This review starts from an antibody Fv modelled against the nascent polypeptide-associated complex protein of Archaea, a relative of the chaperone that meets new chains at the ribosome. Residues are numbered straight along each chain as shown.

Target sequence: MMPAGIDPKQMAKLMKQMGINTNEINASEVIINTEDKRIIIEDPHVVEISVQGQKSYQISGRVREEEKLFSEEDVKMVMEQANCSREEAVKALKETKGDIAEAIMKLQK

Starting design, VH then VL: VH: EVQLQESGPGLAKPSQTLSLTCSVTGSSISLAYWNWIRKFPGNKLEYMGYIKPSGSTYYNPSLKSQISITRDTSKNHYYLQLNSVTTEDTATYYCARSWRLQRRIDVWGTGTTVTVSS VL: DIVLTQSPASLPVSLGQRATISCRASKSVSTSVRRYMHWYQQKPGQPPKPLIYLASNLHSGVPARFSGSGSGTDFTLNIHPVEEEDAATYYCQHTRHTPYTFGGGTKLEIK

Co-folded model of the target and the binder:
């Protein structure tokens, strides 16, 4: 987080005087795990920024997404709607490639 | 089997609030996503919004200041309220079930037509 | 919003022939895992019925003469051979991002 045209040593000194501390984190990837997908940042540049004890993170890198086929919440919904065991729900969700409506229909036959 | 049935006033006047009910049998409204879709006289379909198992809602931004979706889990009903209607809200209204991931609709209601006329 | 453009708006076809309906999205509705495009059939006086989900999967009870294909922004519904009961309006819908918009519809008519 350096403005263009400022000497890095001068910027670091100024930031420290204002109570802003940075810490570079050496990471191979960053994973943001959401309800529907995983966001994966490859070869990331990660800087932890602390302002008066409050931390934030600046992250850049190559971004890709992996969608989840299904979650534990989806398994629970299938179990409750189809009145079946967890094993049966997981099997049906795998067989339908995460299509909840088809998984329920299979189990209600 | 799952059945969805809309009910409403049939006729509304401009500036009134439109209230519709979806009665659901064969499926608990606590478990799935429950949607409202409408079809205008020109055969255009508009996705309006949903209520999910948690009770949280999504509304199409084009309707955000007008729309409310609620439910009554003891009656197994969910509702559409559309405030300050105009003649542009004349449509056939459908309730519909979907599920979290693909959000495709797997069951539609029969539809109810509402005419908004001064 | 992702805009879906269906073509043609009206499709007259002879019994036994092939009907091809196009749906084009203003932004991709595909990911590396899923194609978020669905098709519905609606006959006069009836609600829409699920037909194809996730671009190419037939909904339960749908005859094999229906098929779907495509990826990204370009999707196709095919009916071959066309039968008399196929006279209906067909709608595409995406569910990639809210709002889950619909195409304008294609009315299939038997000549």
């Amino acid at each position: 987080m350096m403005p263009a045209g400022i000497d890095p040593k001068q910027m670091a000194k100024l930031m420290k005087q204002m109570g802003i501390n940075t810490n570079e984190i050496n990471a191979s990837e960053v994973i943001i795990n959401t309800e529907d997908k995983r966001i994966i940042i490859e070869d990331p540049h990660v800087v932890e920024i602390s302002v008066q004890g409050q931390k934030s993170y600046q992250i850049s890198g190559r971004v890709r997404e992996e969608e989840k086929l299904f979650s534990e919440e989806d398994v629970k919904m299938v179990m409750e709607q189809a009145n079946c065991s967890r094993e049966e729900a997981v099997k049906a969700l795998k067989e339908t490639k995460g299509d909840i409506a088809e998984a329920i229909m299979k189990l209600q036959k | 089997e799952v059945q969805l049935q809309e009910s409403g006033p049939g006729l509304a006047k401009p500036s009134q609030t439109l209230s519709l009910t979806c009665s659901v049998t064969g499926s608990s409204i606590s478990l799935a996503y429950w949607n409202w879709i409408r079809k205008f006289p020109g055969n255009k379909l508009e996705y309006m919004g949903y209520i999910k198992p948690s009770g949280s809602t999504y509304y199409n931004p084009s309707l955000k200041s007008q729309i409310s979706i609620t439910r009554d889990t003891s009656k197994n009903h969910y509702y559409l309220q559309l405030n300050s209607v105009t003649t542009e809200d004349t449509a056939t209204y459908y309730c519909a079930r979907s599920w979290r991931l693909q959000r495709r609709i797997d069951v539609w209601g029969t539809g109810t037509t509402v005419t908004v006329s001064s | 919003d992702i805009v879906l453009t269906q073509s043609p708006a009206s499709l007259p076809v002879s019994l036994g022939q092939r009907a091809t309906i196009s749906c084009r999205a203003s932004k991709s509705v595909s990911t590396s895992v899923r194609r978020y495009m669905h098709w519905y059939q609606q006959k006069p006086g009836q609600p829409p019925k699920p037909l194809i989900y996730l671009a190419s999967n037939l909904h339960s009870g749908v005859p094999a003469r229906f098929s779907g294909s495509g990826s990204g922004t370009d999707f196709t519904l095919n009916i071959h051979p066309v039968e008399e009961e196929d006279a209906a309006t067909y709608y595409c819908q995406h569910t990639r991002h809210t709002p889950y918009t619909f195409g304008g519809g294609t009315k299939l008519e038997i000549k």

All the structures and binding outcomes described here are computational predictions, presumably reasonable guesses from a structure prediction model; none was measured in an experiment.

The starting design sat across two helices of the target and the loops beside them. VH supplied the centre through CDR-H3. Trp99 lay against target residues Met77, Gln81, Ala101 and Ile104, while Arg100 and Arg104 paired with the acids Asp36, Asp74, Asp99 and Glu102. Leu101 rested on Phe70 and Asp74. VL covered the edge, where Arg34 and Tyr36 met Glu67, Tyr53 lay on Asp99 and Glu102, and Ser60 touched Met105. This design served as the parent sequence for the first variant.

## VH 28 and VL 32

Our model suggested that alanine in place of VH Ser28, together with aspartate in place of VL Ser32, hindered recognition of the target. In the parent sequence, Ser28 (CDR-H1) only grazed target Gln81, and Ser32 (CDR-L1) only grazed Glu65. The variant settled into no reliable pose, so its contacts cannot be read. A new negative charge near target glutamates may have been unwelcome, but the two edits were not separated. The parent sequence stayed.

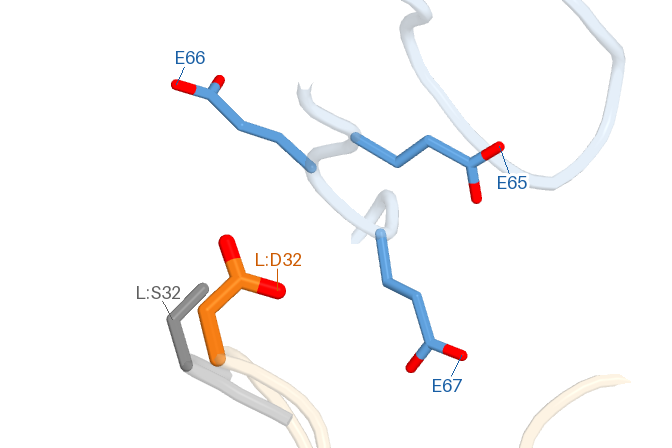
Aspartate (orange) in place of VL Ser32 (gray), with target Glu65, Glu66 and Glu67 in blue. In every panel, a dashed line is a polar contact in that particular model; only those that persist from model to model count as bonds in the text.

## VH 106

Histidine in place of VH Asp106 was annotated as probably a worse binder. Asp106, late in CDR-H3, had lain against target Ala101. With histidine the model gave no trustworthy placement. The larger ring may have fitted poorly beside that small alanine, though without a pose this is only an inference. The parent sequence was kept.

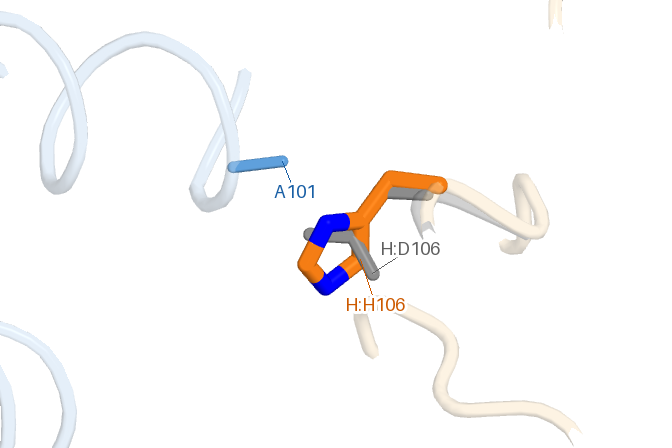
Histidine in place of VH Asp106, laid onto the earlier design's pose, beside target Ala101.

## VH 101 and VL 36

The variant with asparagine in place of VH Leu101 and histidine in place of VL Tyr36 bound the target about equally, probably. Leu101 (CDR-H3) had packed on target Phe70 and Asp74. Asn101 gave up Phe70 but hydrogen-bonded to Asp74 and to the backbone of Leu69 and Gly98. In CDR-L1, His36 lost the hydrogen bond Tyr36 had made to Glu67. Polar gains may have offset the losses, but the pair cannot be divided. Neither edit was carried forward.

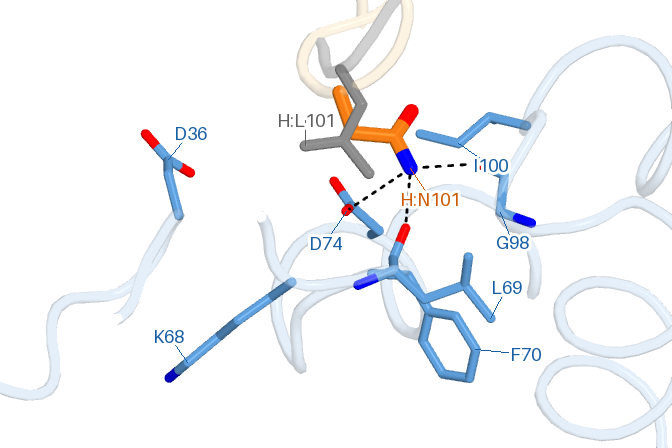
Asparagine in place of VH Leu101, among target residues including Phe70, Asp74 and Gly98.

## VH 31

Our model suggested that isoleucine in place of VH Leu31 hindered recognition of the target. Leu31, in CDR-H1, had packed on target Glu80 and Gln81. The variant had no dependable pose. Both side chains are greasy and equal in size, so hydrophobicity alone does not explain the result; the branching of isoleucine next to the backbone may matter. Leu31 remained.

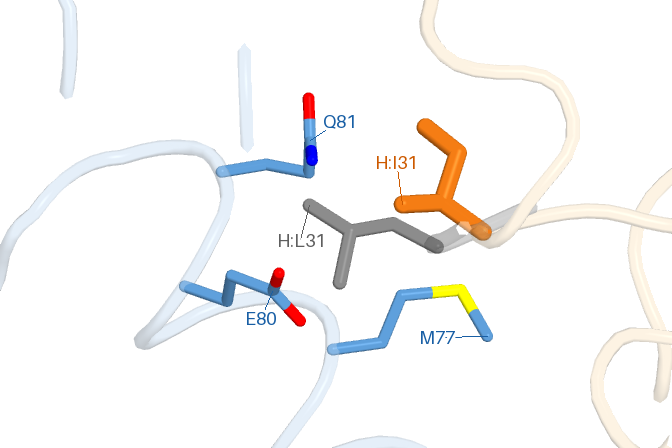
Isoleucine in place of VH Leu31, near target Met77, Glu80 and Gln81.

## VL 35

Glutamate in place of VL Arg35 was annotated as probably a neutral change. Although the edit reversed a charge in CDR-L1, neither side chain held a steady contact with the target, which likely explains the small effect. VH Pro53 lost its packing on target Met77, with no visible cost. The parent sequence was unchanged.

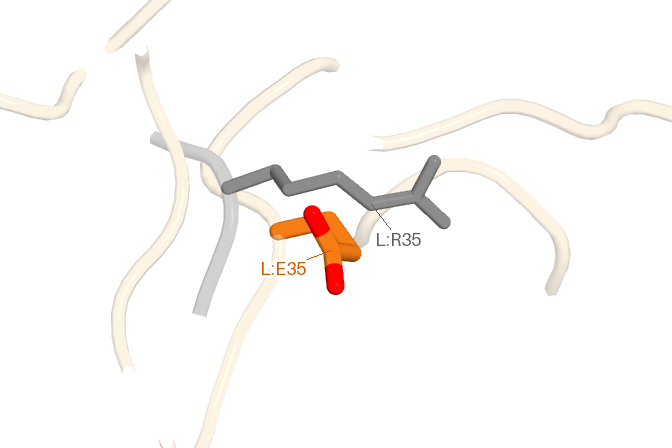
Glutamate in place of VL Arg35, with no target residue close enough to be drawn.

## VH 56 and VH 102

The variant with glycine in place of VH Ser56 and isoleucine in place of VH Gln102 bound the target far better, probably. Position 56, in CDR-H2, had no steady contact before or after. In CDR-H3, Gln102 had hydrogen-bonded to the backbone of target Gly98 and packed on Asp99; Ile102 gave up that bond and packed on both residues. Nearby, VL Val33 reached Leu69, VL Leu54 reached Lys97, and VL Arg34 bonded to the backbone of Lys97. Greasy packing may suit this loop better than the lost polar bond, but the edits were not tested apart. Both entered the new parent sequence.

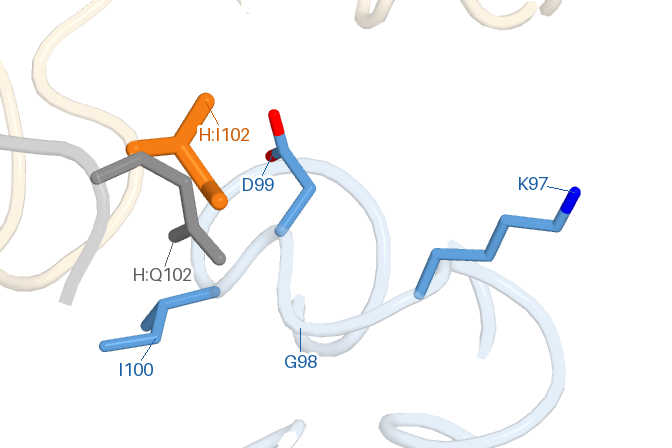
Isoleucine in place of VH Gln102, beside target Lys97, Gly98, Asp99 and Ile100.

## VH 101 and VL 54

Our model suggested that glutamine in place of VH Leu101, together with serine in place of VL Leu54, hindered recognition of the target. Leu101 had packed on target Phe70, Asp74 and Gly98, while Gln101 kept only Phe70. Ser54 (CDR-L2) lost the packing Leu54 had made on Lys97. VH Leu31 and Pro53 regained contacts on the helix carrying Met77, evidently without compensating. Lost packing at either position could be to blame. The parent sequence stood.

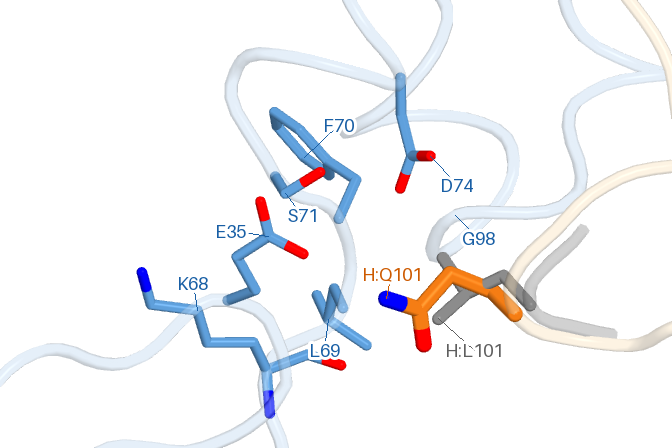
Glutamine in place of VH Leu101, among target residues including Phe70, Asp74 and Gly98.

## VL 36

Arginine in place of VL Tyr36 was annotated as probably a better binder. Tyr36 had hydrogen-bonded to and packed on target Glu67; Arg36 instead formed a salt bridge with Asp36 of the target. VH Arg103 also paired with target Glu35, and VL Ser32 bonded to Glu67, while VL Arg34 lost its salt bridge with Glu67. A positive charge plausibly suits this acidic patch. Arg36 joined the parent sequence.

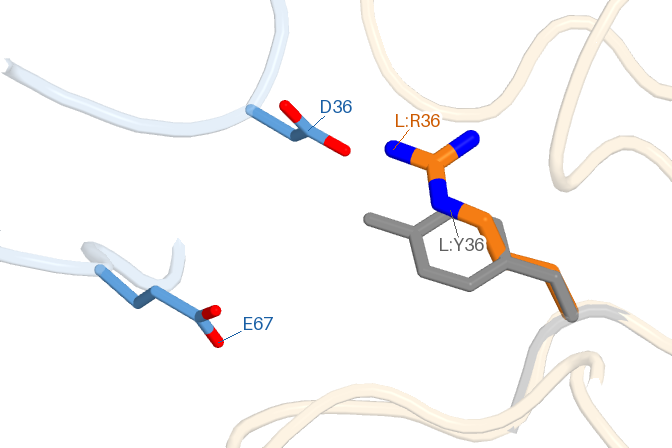
Arginine in place of VL Tyr36, with target Asp36 and Glu67.

## VH 103 and VH 106

The variant with lysine in place of VH Arg103 and glycine in place of VH Asp106 bound the target far worse, probably. Arg103 had paired with target Glu35, and Lys103 held no steady contact despite keeping the charge. Gly106, without a side chain, lost the packing on Ala101. Two CDR-H3 contacts vanished together, so the share of each is unknown. Neither edit was kept.

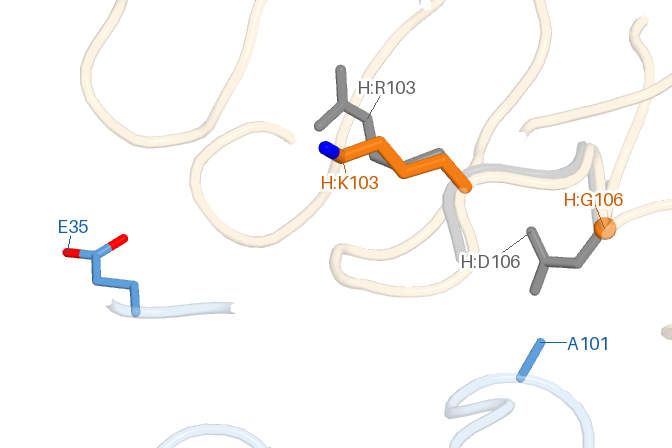
Lysine in place of VH Arg103 and glycine in place of VH Asp106, with target Glu35 and Ala101.

## VL 53

Our model suggested that phenylalanine in place of VL Tyr53 did not affect recognition of the target. This framework residue beside CDR-L2 packed on target Thr96, Asp99 and Glu102 in both versions. The aromatic ring seems to do the work, with little need for the hydroxyl. Tyr53 was retained.

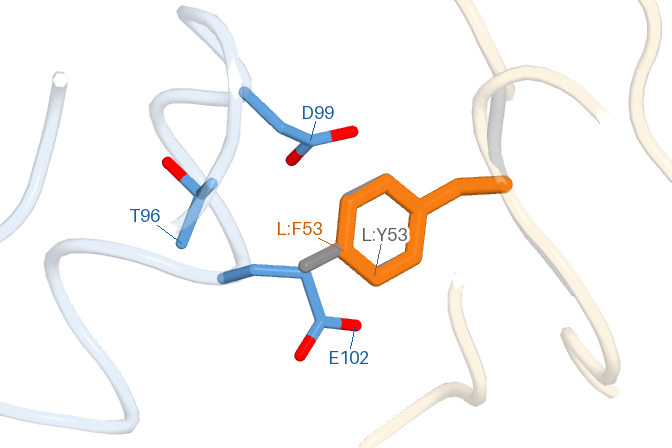
Phenylalanine in place of VL Tyr53, against target Thr96, Asp99 and Glu102.

## VL 33

Histidine in place of VL Val33 was annotated as probably a worse binder. Both side chains, in CDR-L1, packed on target Glu67, so the direct contact does not explain the drop. Two neighbours did change: VH Arg103 lost its salt bridge with Glu35, and VL Ser32 lost its hydrogen bond to Glu67. The bulkier ring may have disturbed them. Val33 stayed.

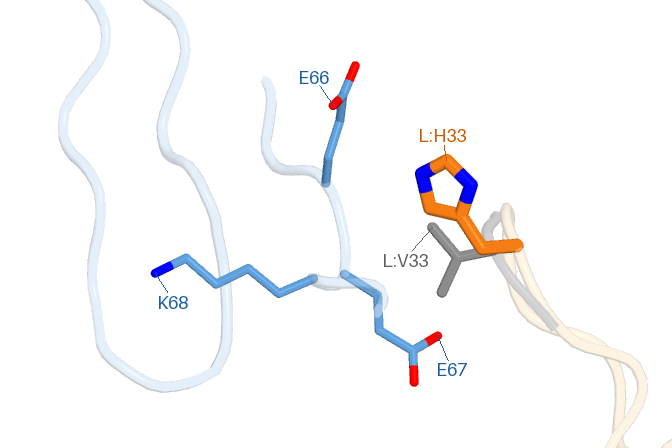
Histidine in place of VL Val33, near target Glu66, Glu67 and Lys68.

## VH 31 and VH 101

The variant with valine in place of VH Leu31 and tyrosine in place of VH Leu101 bound the target far worse, probably. Val31 grazed target Met77 and Gln81 just as Leu31 had. Tyr101 shifted its packing toward Lys68 and Leu69, leaving Asp74 and Gly98, and VH Ile102 lost Gly98 as well. The large ring may have been too bulky here, though valine's part was not isolated. The parent sequence was kept.

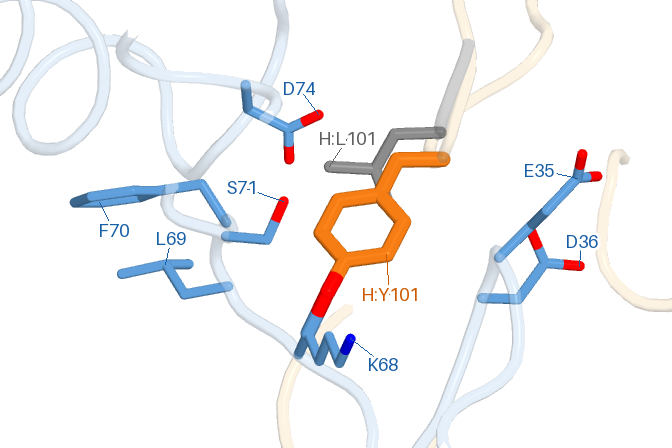
Tyrosine in place of VH Leu101, among target residues including Lys68, Leu69, Phe70 and Asp74.

## VL 60

Our model suggested that tyrosine in place of VL Ser60 did not affect recognition of the target. In CDR-L2, the backbone of residue 60 kept its hydrogen bond to target Glu102. The serine side chain's own bond to Glu102 was lost, while Tyr60 packed on Lys109 as well as Met105. Added packing may have balanced the lost bond. Ser60 remained.

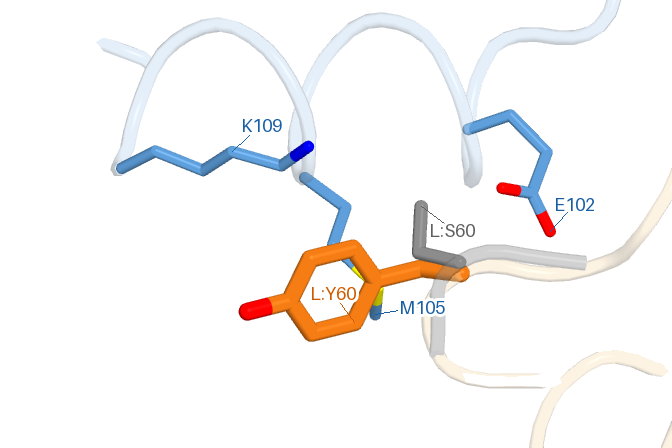
Tyrosine in place of VL Ser60, with target Glu102, Met105 and Lys109.

## VH 31, proline

Proline in place of VH Leu31 was annotated as probably a better binder. In the parent sequence Leu31 merely brushed target Met77 and Gln81; Pro31 packed on both. Proline's rigid ring may hold a compact greasy surface against the helix. The edit was carried forward.

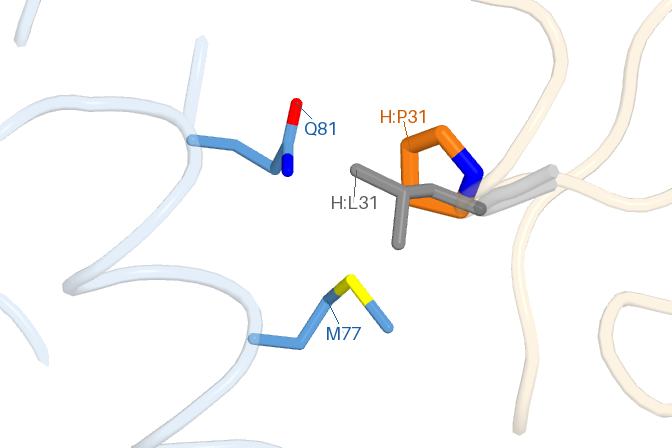
Proline in place of VH Leu31, against target Met77 and Gln81.

## VH 31 and VH 99

The variant with leucine in place of VH Pro31 and histidine in place of VH Trp99 bound the target far worse, probably. Trp99 had packed on target Met77, Gln81, Ile100, Ala101 and Ile104, and Pro31 on the first two. The variant had no reliable pose. Histidine is smaller and more polar than tryptophan, so lost greasy surface is a likely cause, but restoring leucine may have contributed. The parent sequence was unchanged.

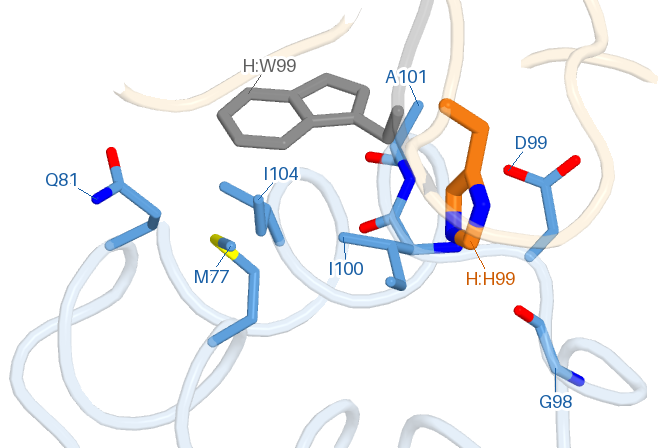
Histidine in place of VH Trp99, laid onto the earlier design's pose, near target residues including Met77, Ala101 and Ile104.

## VL 59

Our model suggested that lysine in place of VL His59 did not affect recognition of the target. His59, in CDR-L2, had hydrogen-bonded to target Glu102 and packed on Met105, whereas Lys59 only skimmed them. VL Ser60 gained a side-chain bond to Glu102 but lost its packing on Met105. That exchange may explain the balance. His59 was retained.

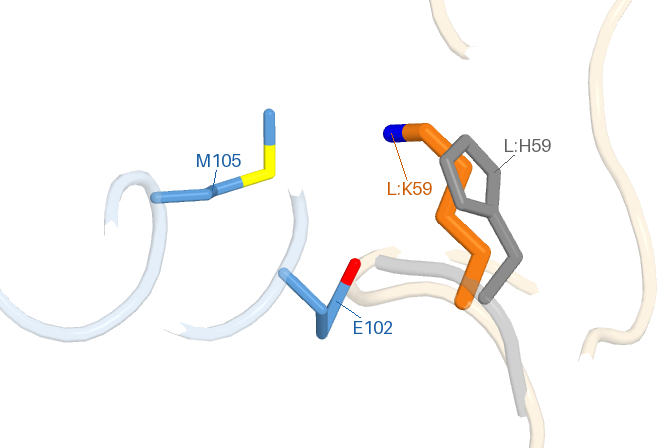
Lysine in place of VL His59, with target Glu102 and Met105.

## The final design and what this target wants

The best design overall carried four edits: proline at VH 31, glycine at VH 56, isoleucine at VH 102 and arginine at VL 36. It was predicted to bind far better than the starting design, with a confident modelled interface.

Final design, VH then VL: VH: EVQLQESGPGLAKPSQTLSLTCSVTGSSISPAYWNWIRKFPGNKLEYMGYIKPSGGTYYNPSLKSQISITRDTSKNHYYLQLNSVTTEDTATYYCARSWRLIRRIDVWGTGTTVTVSS VL: DIVLTQSPASLPVSLGQRATISCRASKSVSTSVRRRMHWYQQKPGQPPKPLIYLASNLHSGVPARFSGSGSGTDFTLNIHPVEEEDAATYYCQHTRHTPYTFGGGTKLEIK

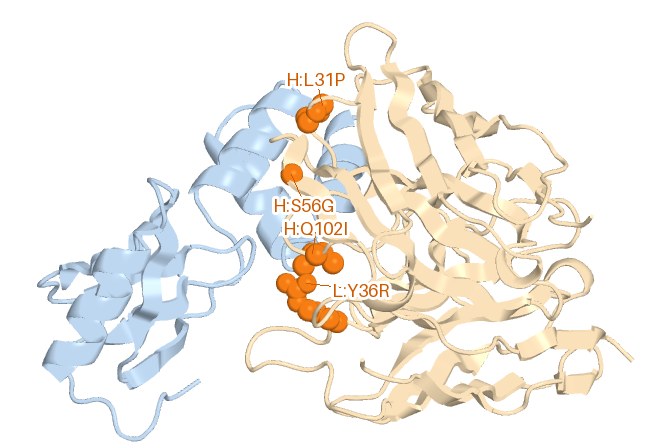
The whole final complex, with the target in pale blue, the binder in pale orange and the side chains that differ from the start as orange spheres.

The predictions favored a greasy centre ringed by positive charge. VH Trp99 packed on target residues from Met77 to Ile104, and a large aromatic looks valuable there, though its one replacement came with a second edit. VH 31 favored proline; isoleucine alone was unfavorable, so not every greasy side chain will do. At VH 102, isoleucine against Gly98 and Asp99 is the likelier source of the gain it shared with glycine 56, which touched nothing.

VH 101 was best left as leucine. Glutamine and tyrosine appeared in losing pairs, while asparagine was tolerated in a neutral one.

Around this centre, the target's acids called for arginine. VL Arg36 facing Asp36 has the clearest support, since it was tested alone. VH Arg103 facing Glu35 probably matters too, and lysine looked a poor substitute, although that edit was paired. VH Arg100 and Arg104 met Asp74, Asp99 and Glu102 in the final model but were never varied.

VH Asp106 is best kept, since histidine alone was unfavorable and glycine featured in a sharp loss. VL 33 favored small, greasy valine over histidine. VL 53 kept its packing with either aromatic ring tried, with or without the hydroxyl, while VL 59 and 60 tolerated change. The predictions advise against trimming the greasy centre, putting a bulky ring at VH 101, or adding negative charge near Glu65 to Glu67, the last two resting on a single paired variant each.